The target is Replication factor A protein 3 from Plasmodium.

Target sequence: MEQFIAPRVNKKYLNKFYNKNVRIVGKVLKKEGGELTLQTCDNEEIKCFLSESQGEDKLDQYVEVLGKVNEDDTLSDIVYVQNGGNSLNLNEINNLINLTFLEEFGEIF

Starting minibinder sequence: SDKYGWLIFKLAVQYLTEKGYTQKQIVRIVKKLFDYIKKEYGPGPMSEETYLKVKAKLKPLLDKFADEVIEEEKNQ

Modelled complex:
């Protein structure tokens, strides 16, 4: 069955996951039809290309997106966009993500 | 299931940061915590049941592992 557990990353680590699935938490900056632009936890921007049905969804200010990383640092083949409410601490989440990438941590997540 | 592991991770980092441990110490303490969880409750995604059990004793577990990390630093 589907194995859709994917690491949470910020913009800094995207180039380690080209053509692989990742989870991105971010603030919705713009949504125009099937294009979703997020502010990442490390204060960068990323575009996500949604399906037609996903493009119709109502989004909170903060979301988590699971999708495939393209070599131009965008996301496509989006599995889900999950609402994360209207008040998240992106800096705290960024710190957590960075910790998970330290060598000492191993494969906990 | 993955969400419960992330929740425990978040709570642990919050607590240890409030206590004033360094980033290096926090990583070592949290690794001990997750090694303990794997040993006591098995590998794989954390169940809700395991999450509730770990959450209930999280602070004393973290304090114990923090003491171990501090002691290990004295032997380096």
């Amino acid at each position: 069955m589907e194995q859709f557990i994917a690491p949470r990353v910020n913009k800094k680590y995207l180039n380690k996951f080209y053509n692989k699935n990742v989870r991105i938490v971010g603030k919705v900056l713009k949504k125009e039809g099937g294009e979703l632009t997020l502010q990442t936890c490390d204060n960068e921007e990323i575009k996500c290309f949604l399906s037609e049905s996903q493009g119709e969804d109502k989004l909170d200010q903060y979301v988590e997106v699971l999708g495939k990383v393209n070599e131009d640092d965008t996301l496509s083949d989006i599995v889900y966009v999950q609402n994360g409410g209207n008040s998240l601490n992106l800096n705290e989440i960024n710190n957590l993500i960075n910790l998970t990438f330290l060598e000492e941590f191993g494969e906990i997540f | 299931s993955d969400k419960y592991g992330w929740l425990i991770f978040k709570l642990a980092v919050q607590y240890l940061t409030e206590k004033g441990y360094t980033q290096k110490q926090i990583v070592r303490i949290v690794k001990k915590l997750f090694d303990y969880i794997k040993k006591e409750y098995g590998p794989g995604p954390m169940s809700e049941e395991t999450y509730l059990k770990v959450k209930a004793k999280l602070k004393p577990l973290l304090d114990k592992f923090a003491d171990e990390v501090i002691e290990e630093e004295k032997n380096q």

All structures and outcomes here were computed rather than measured, with each effect judged by comparing the predicted interfaces of two designs.

## Design 1: F9Q and K31D

Swapping F9Q and K31D into the binder was predicted to be severely damaging. In the parent sequence, F9 of the first helix lay among the target's L96, L99, T100, F105 and F109, while K31 of the second helix only grazed the target. The variant could not be docked reliably. Putting a polar amide into that hydrophobic patch was the likelier cause, though the swaps were not separated.

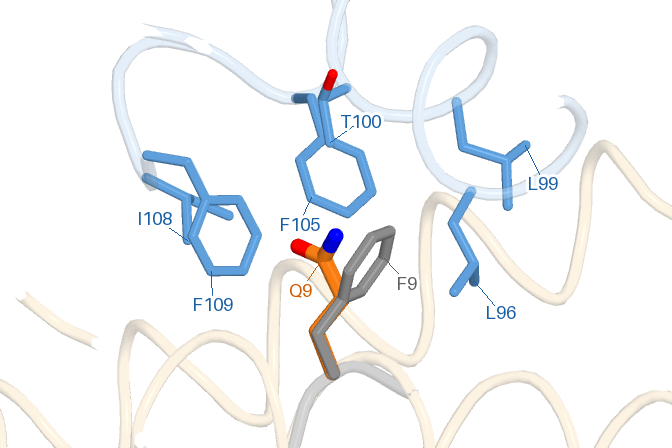
F9Q, laid onto the earlier design's pose, beside target L96, L99, F105 and F109, with the old side chain gray, the new one orange and target residues blue. In every panel, a dashed line is a polar contact in that particular model; some don't hold up in repeat predictions, and the text doesn't count them.

## Design 2: K3D

The single swap K3D ranked higher and became the parent sequence. K3, in the binder's N-terminal loop, had made no lasting contact, whereas D3 formed salt bridges with the target's R8 and R23. The binder also shifted, bringing its P45 against target Q3. Replacing a positive charge with a negative one beside these arginines probably explained the gain.

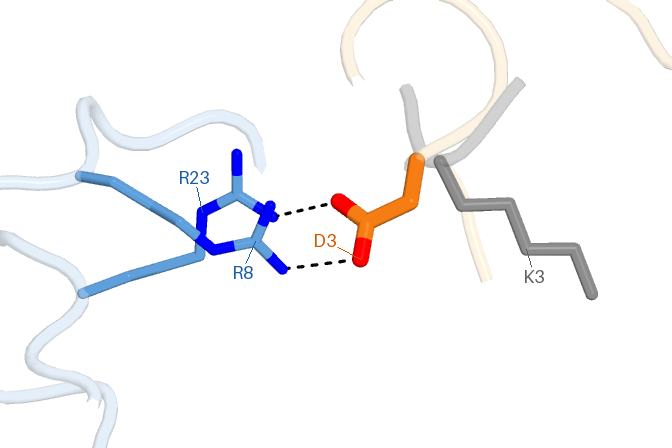
K3D with target R8 and R23.

## Design 3: S1D and K38R

Together, S1D and K38R were computed to be favorable, and both were carried forward. Binder position 1 had no stable partner before or after, and R38, in the second helix, only just reached target E107. Elsewhere, binder Q14 settled against target E92, while binder W6 left target F109 and the P45 contact disappeared. These changes did not clearly account for the improvement.

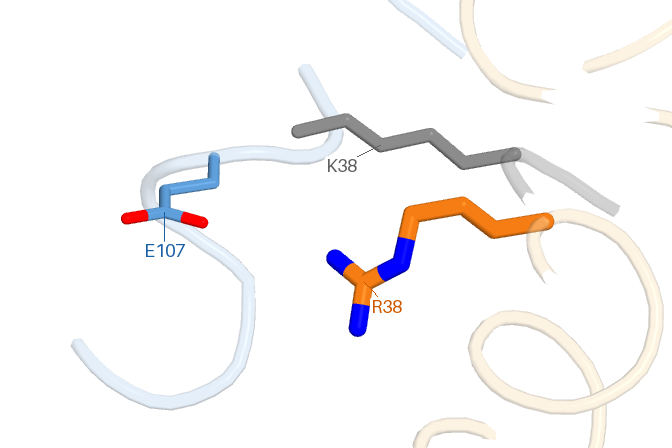
K38R with target E107.

## Design 4: D2N and G5A

The pair D2N and G5A was predicted to be advantageous, giving a new parent sequence. Binder position 2 merely brushed target I5 with either side chain. In the first helix, however, A5 rested on target F109, which glycine had hardly reached, and binder W6 regained F109 while leaving target I97. Alanine adds a methyl group and favors a helix more than glycine does, so G5A was the more plausible contributor.

In this model, the binder's D1 and R38 also formed salt bridges, with target R23 and E107 respectively.

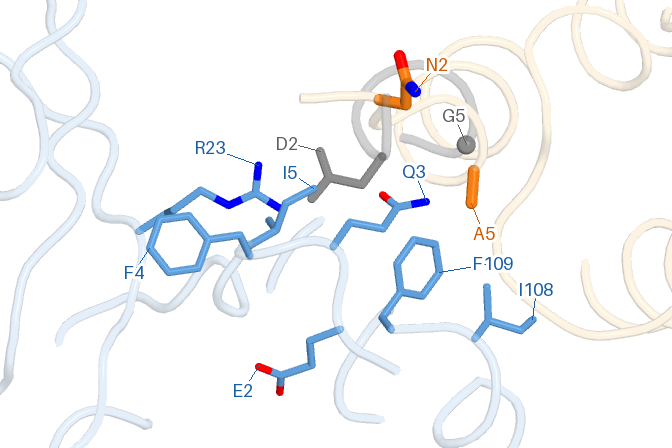
G5A and D2N with target residues including I5, R23, I108 and F109.

## Design 5: W6F and F9L

With W6F and F9L, the design ranked lower than the parent sequence. Binder F6 kept the tryptophan's contacts with target R8, L96 and T100 but missed F109. Binder L9 held target L96 and F109 but lost L99, T100 and F105. The second helix picked up contacts with the target's phenylalanines, yet the smaller side chains apparently filled the hydrophobic patch less completely.

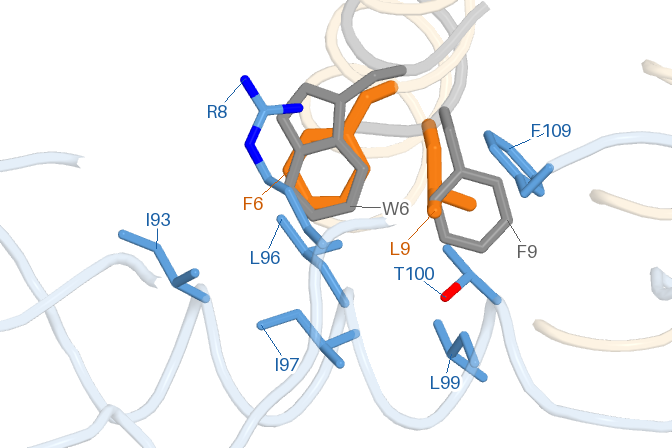
W6F and F9L with target residues including R8, L96, L99, T100 and F109.

## Design 6: D1I and A5Y

D1I and A5Y were predicted to be tolerated, with no clear gain, so the parent sequence stayed. Binder position 1 gave up target I5 and the R23 salt bridge to lie against target Y80. Binder Y5 reached target I108 as well as F109. New nonpolar contacts may have offset the lost charge pair, and position 5 evidently had room for a ring.

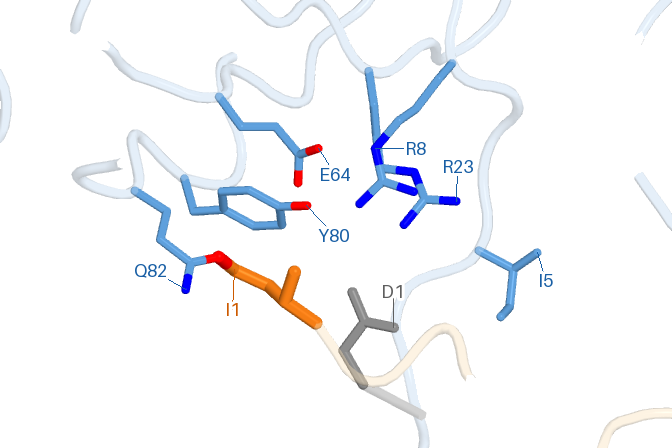
D1I with target residues including I5, R23 and Y80.

## Design 7: K10E and V30L

Combining K10E with V30L was computed to be unfavorable. Both binder positions kept their partners, E10 on target L96 and L30 on target F105. Contacts slipped elsewhere, including binder W6 with target F109 and binder K31 with target E104. Glutamate may have been repelled by the target's nearby E92, or the bulkier leucine may have nudged the helices out of place.

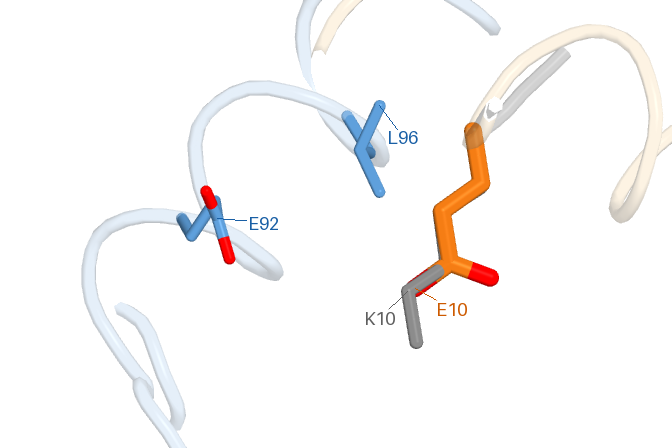
K10E with target E92 and L96.

## Design 8: F34L and R38K

The conservative swaps F34L and R38K ranked lower. In the binder's second helix, L34 kept the phenylalanine's contact with target I108 and added F105, while K38 preserved the salt bridge to target E107. The contacts therefore did not explain the decline, although leucine offers less surface than an aromatic ring.

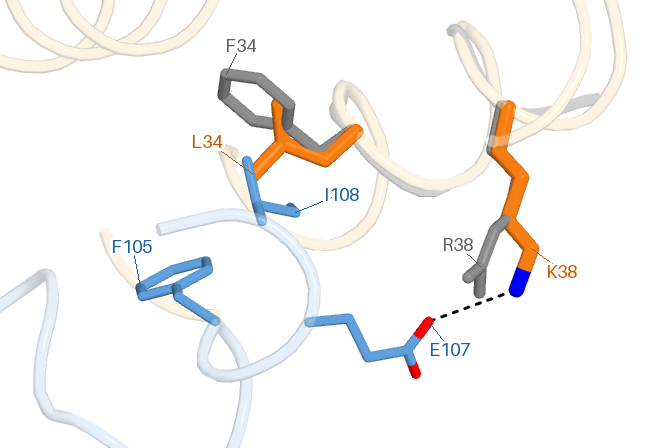
F34L and R38K with target F105, E107 and I108.

## Design 9: A5I and F9I

A design carrying A5I and F9I ranked far below the parent sequence. Binder A5 and F9 had both rested on target F109, with F9 also spanning the patch around L96, and the variant had no dependable binding pose. Isoleucine is hydrophobic, but it branches close to the backbone and cannot mimic a flat ring, so shape may have been the problem at either position.

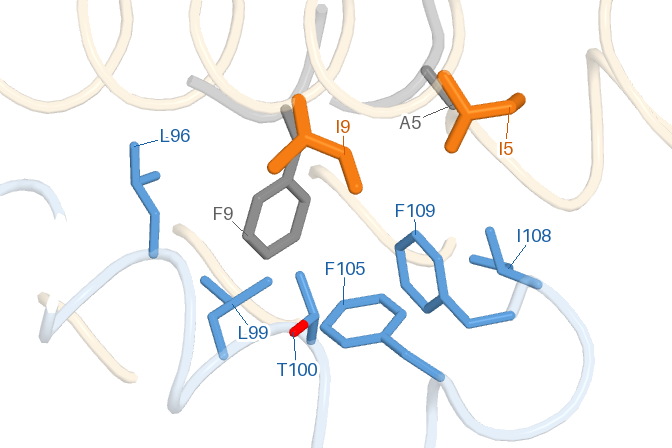
F9I and A5I with target residues including L96, L99, F105 and F109.

## Design 10: K10L and R38A

K10L with R38A was predicted to be damaging. Binder L10 kept target L96 and also touched E92, while A38 lost the salt bridge to target E107 and found no other partner. Each swap removed a positive charge near a target glutamate, which offered a possible explanation without showing which mattered.

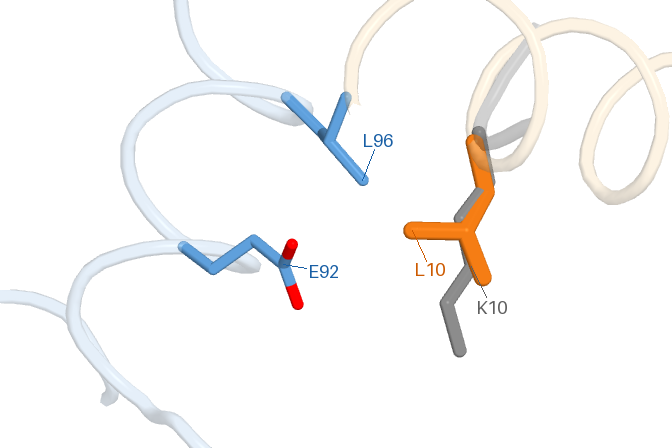
K10L with target E92 and L96.

## Design 11: Q23M and K31N

Q23M and K31N were computed to be strongly unfavorable. In the parent sequence, these second-helix residues had lain against target L99 and E104 respectively, and the variant could not be placed with confidence. Losing a lysine beside a glutamate, and gaining a poor helix former in asparagine, may have contributed, but such modest contacts did not readily explain so large a fall.

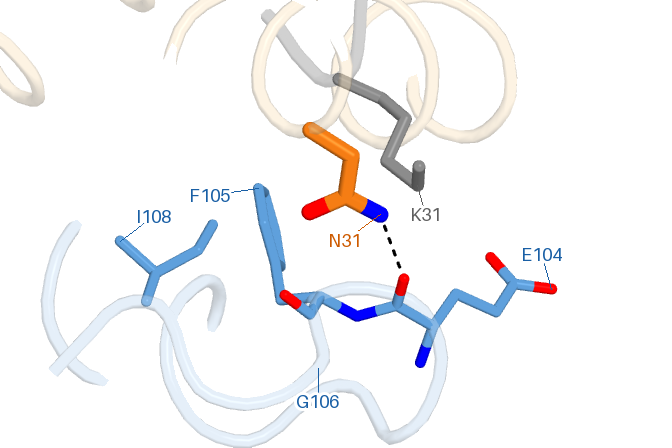
K31N with target E104, F105, G106 and I108.

## Design 12: W6D and F9D

The design with W6D and F9D ranked much lower. The two binder rings had together covered target L96, L99, T100, F105 and F109, and without them no convincing complex emerged. Target R8 had bordered W6, but any attraction to aspartate was presumably outweighed by the cost of burying charges against a nonpolar surface.

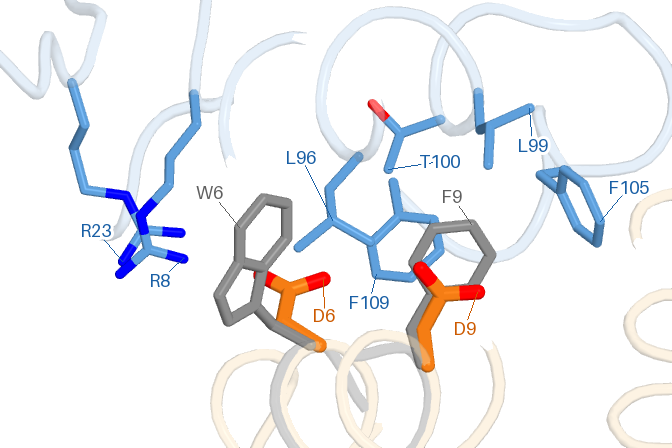
W6D and F9D, laid onto the earlier design's pose, with target residues including R8, L96, F105 and F109.

## Design 13: D1S and R38P

D1S and R38P left the ranking essentially unchanged, and the parent sequence was retained. Both binder positions lost their stable contacts, including the salt bridges to target R23 and E107, while binder F34 gained target F109. These peripheral charge pairs thus appeared dispensable, even with a helix-disrupting proline at position 38. In hindsight, K10L became the likelier source of the loss in design 10.

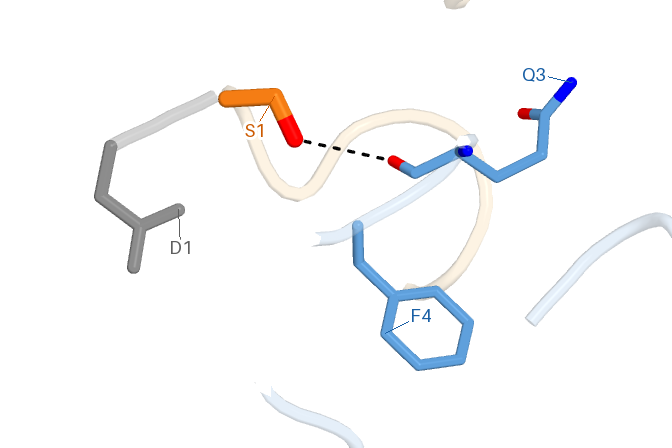
D1S, with the old binder laid onto the new pose, near target Q3 and F4.

## Design 14: A5I and V27M

Pairing A5I with V27M was predicted to be highly damaging. Binder I5 still touched target F109, but M27 kept only target L102, losing the valine's contacts with E104 and F105. The binder's W6 also lost target F109, and its F9 lost F105. Either swap could have unseated these rings. Since tyrosine had been tolerated at position 5, any fault of isoleucine probably lay in its branching rather than its size.

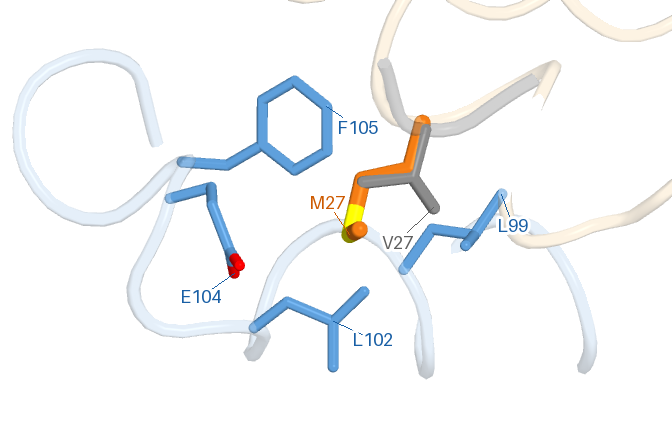
V27M with target L99, L102, E104 and F105.

## Design 15: F9D and K10V

F9D together with K10V ranked far lower. Both binder residues had leaned on target L96, and the variant yielded no trustworthy pose. As in design 12, a carboxylate replaced the ring at the center of the hydrophobic patch. That alone could have explained the result, so little could be learned about valine at position 10.

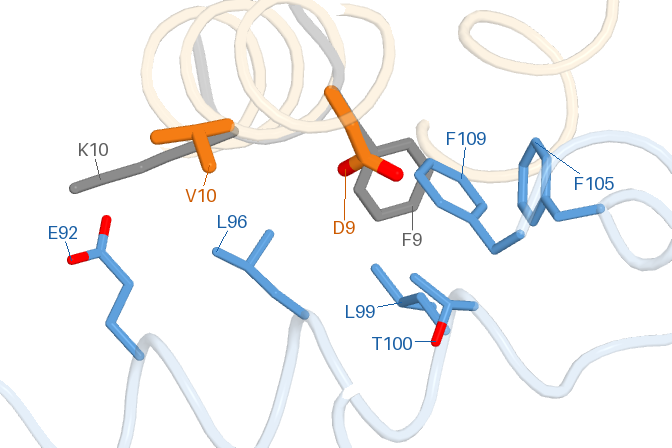
F9D and K10V, laid onto the earlier design's pose, with target residues including E92, L96, L99 and F105.

## Design 16: Q14R

On its own, Q14R was computed to be about neutral and was not adopted. Binder Q14, in the first helix, had lain against target E92 and hydrogen-bonded to it, and arginine replaced this with a salt bridge. Exposed charge pairs compete with water, which may be why one polar partner served as well as the other.

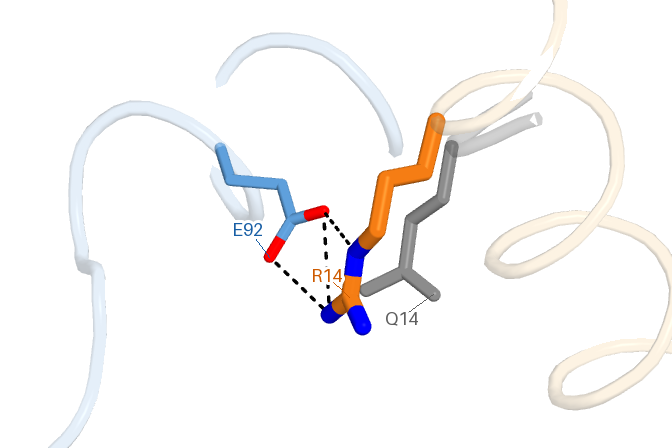
Q14R with target E92.

## Design 17: Q23T and F34L

The swaps Q23T and F34L were computed to be very unfavorable. The shorter T23 of the binder scarcely reached target L99, L34 again touched target F105 and I108, and binder R38 lost its salt bridge to target E107. The fall exceeded that of design 8, which shared F34L, hinting that threonine was a poor substitute at position 23.

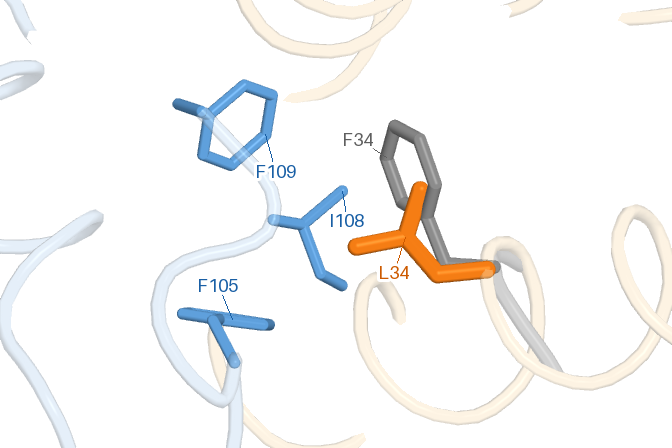
F34L with target F105, I108 and F109.

## Design 18: F9Y

F9Y alone ranked below the parent sequence. The binder's new hydroxyl could hydrogen-bond, and Y9 did bond to the backbone of target L96, but it lost contact with L99. Binder W6 also left target T100, V27 left target L102, and R38 traded its salt bridge for a hydrogen bond to the backbone of target I108. The site seemed to fit phenylalanine closely enough that one added polar group disturbed the surrounding packing.

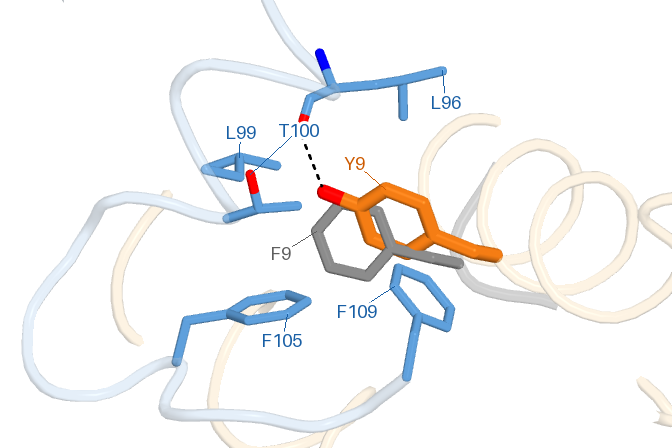
F9Y with target L96, L99, T100, F105 and F109.

## The resulting binder

Design 4 was the best overall. It carried S1D, D2N, K3D, G5A and K38R, ranked far above the starting binder, and had a confidently predicted interface.

Final sequence: DNDYAWLIFKLAVQYLTEKGYTQKQIVRIVKKLFDYIRKEYGPGPMSEETYLKVKAKLKPLLDKFADEVIEEEKNQ

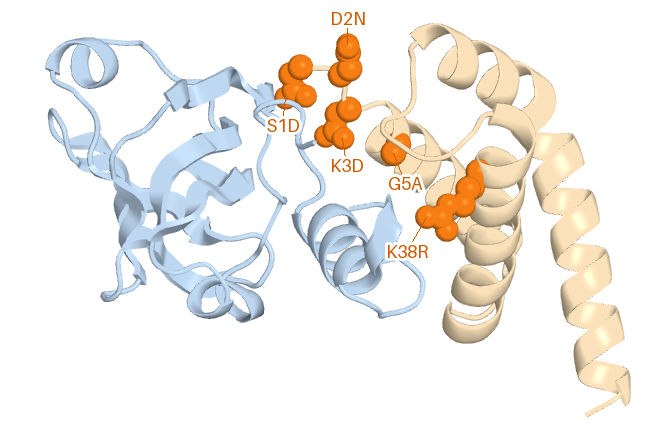
The whole final complex, with the target pale blue, the binder pale orange and side chains that differ from the start as orange spheres.

## What the target wants

The predictions favored a hydrophobic core against the target's L96, L99, T100, F105, I108 and F109. Binder position 9 was central and preferred phenylalanine: every design that replaced it ranked lower, even with tyrosine alone. W6 and F34 supplied flanking rings, and V13, V27 and V30 added compact nonpolar packing. Alanine suited position 5, where tyrosine was also tolerated.

At the rim, the clearest predicted gain came from aspartate at binder position 3, facing target R8 and R23. The salt bridges from binder positions 1 and 38 appeared optional, and position 14 accepted glutamine or arginine opposite target E92. The binder's long polar residues K10, Q23 and K31 seemed worth keeping, although they were only ever changed alongside another swap.

The predictions disfavored polar or charged groups in the core and smaller side chains in place of its rings. Isoleucine at binder position 5, methionine at 27 and leucine at 30 were also suspect, with the same caution that none was tested alone.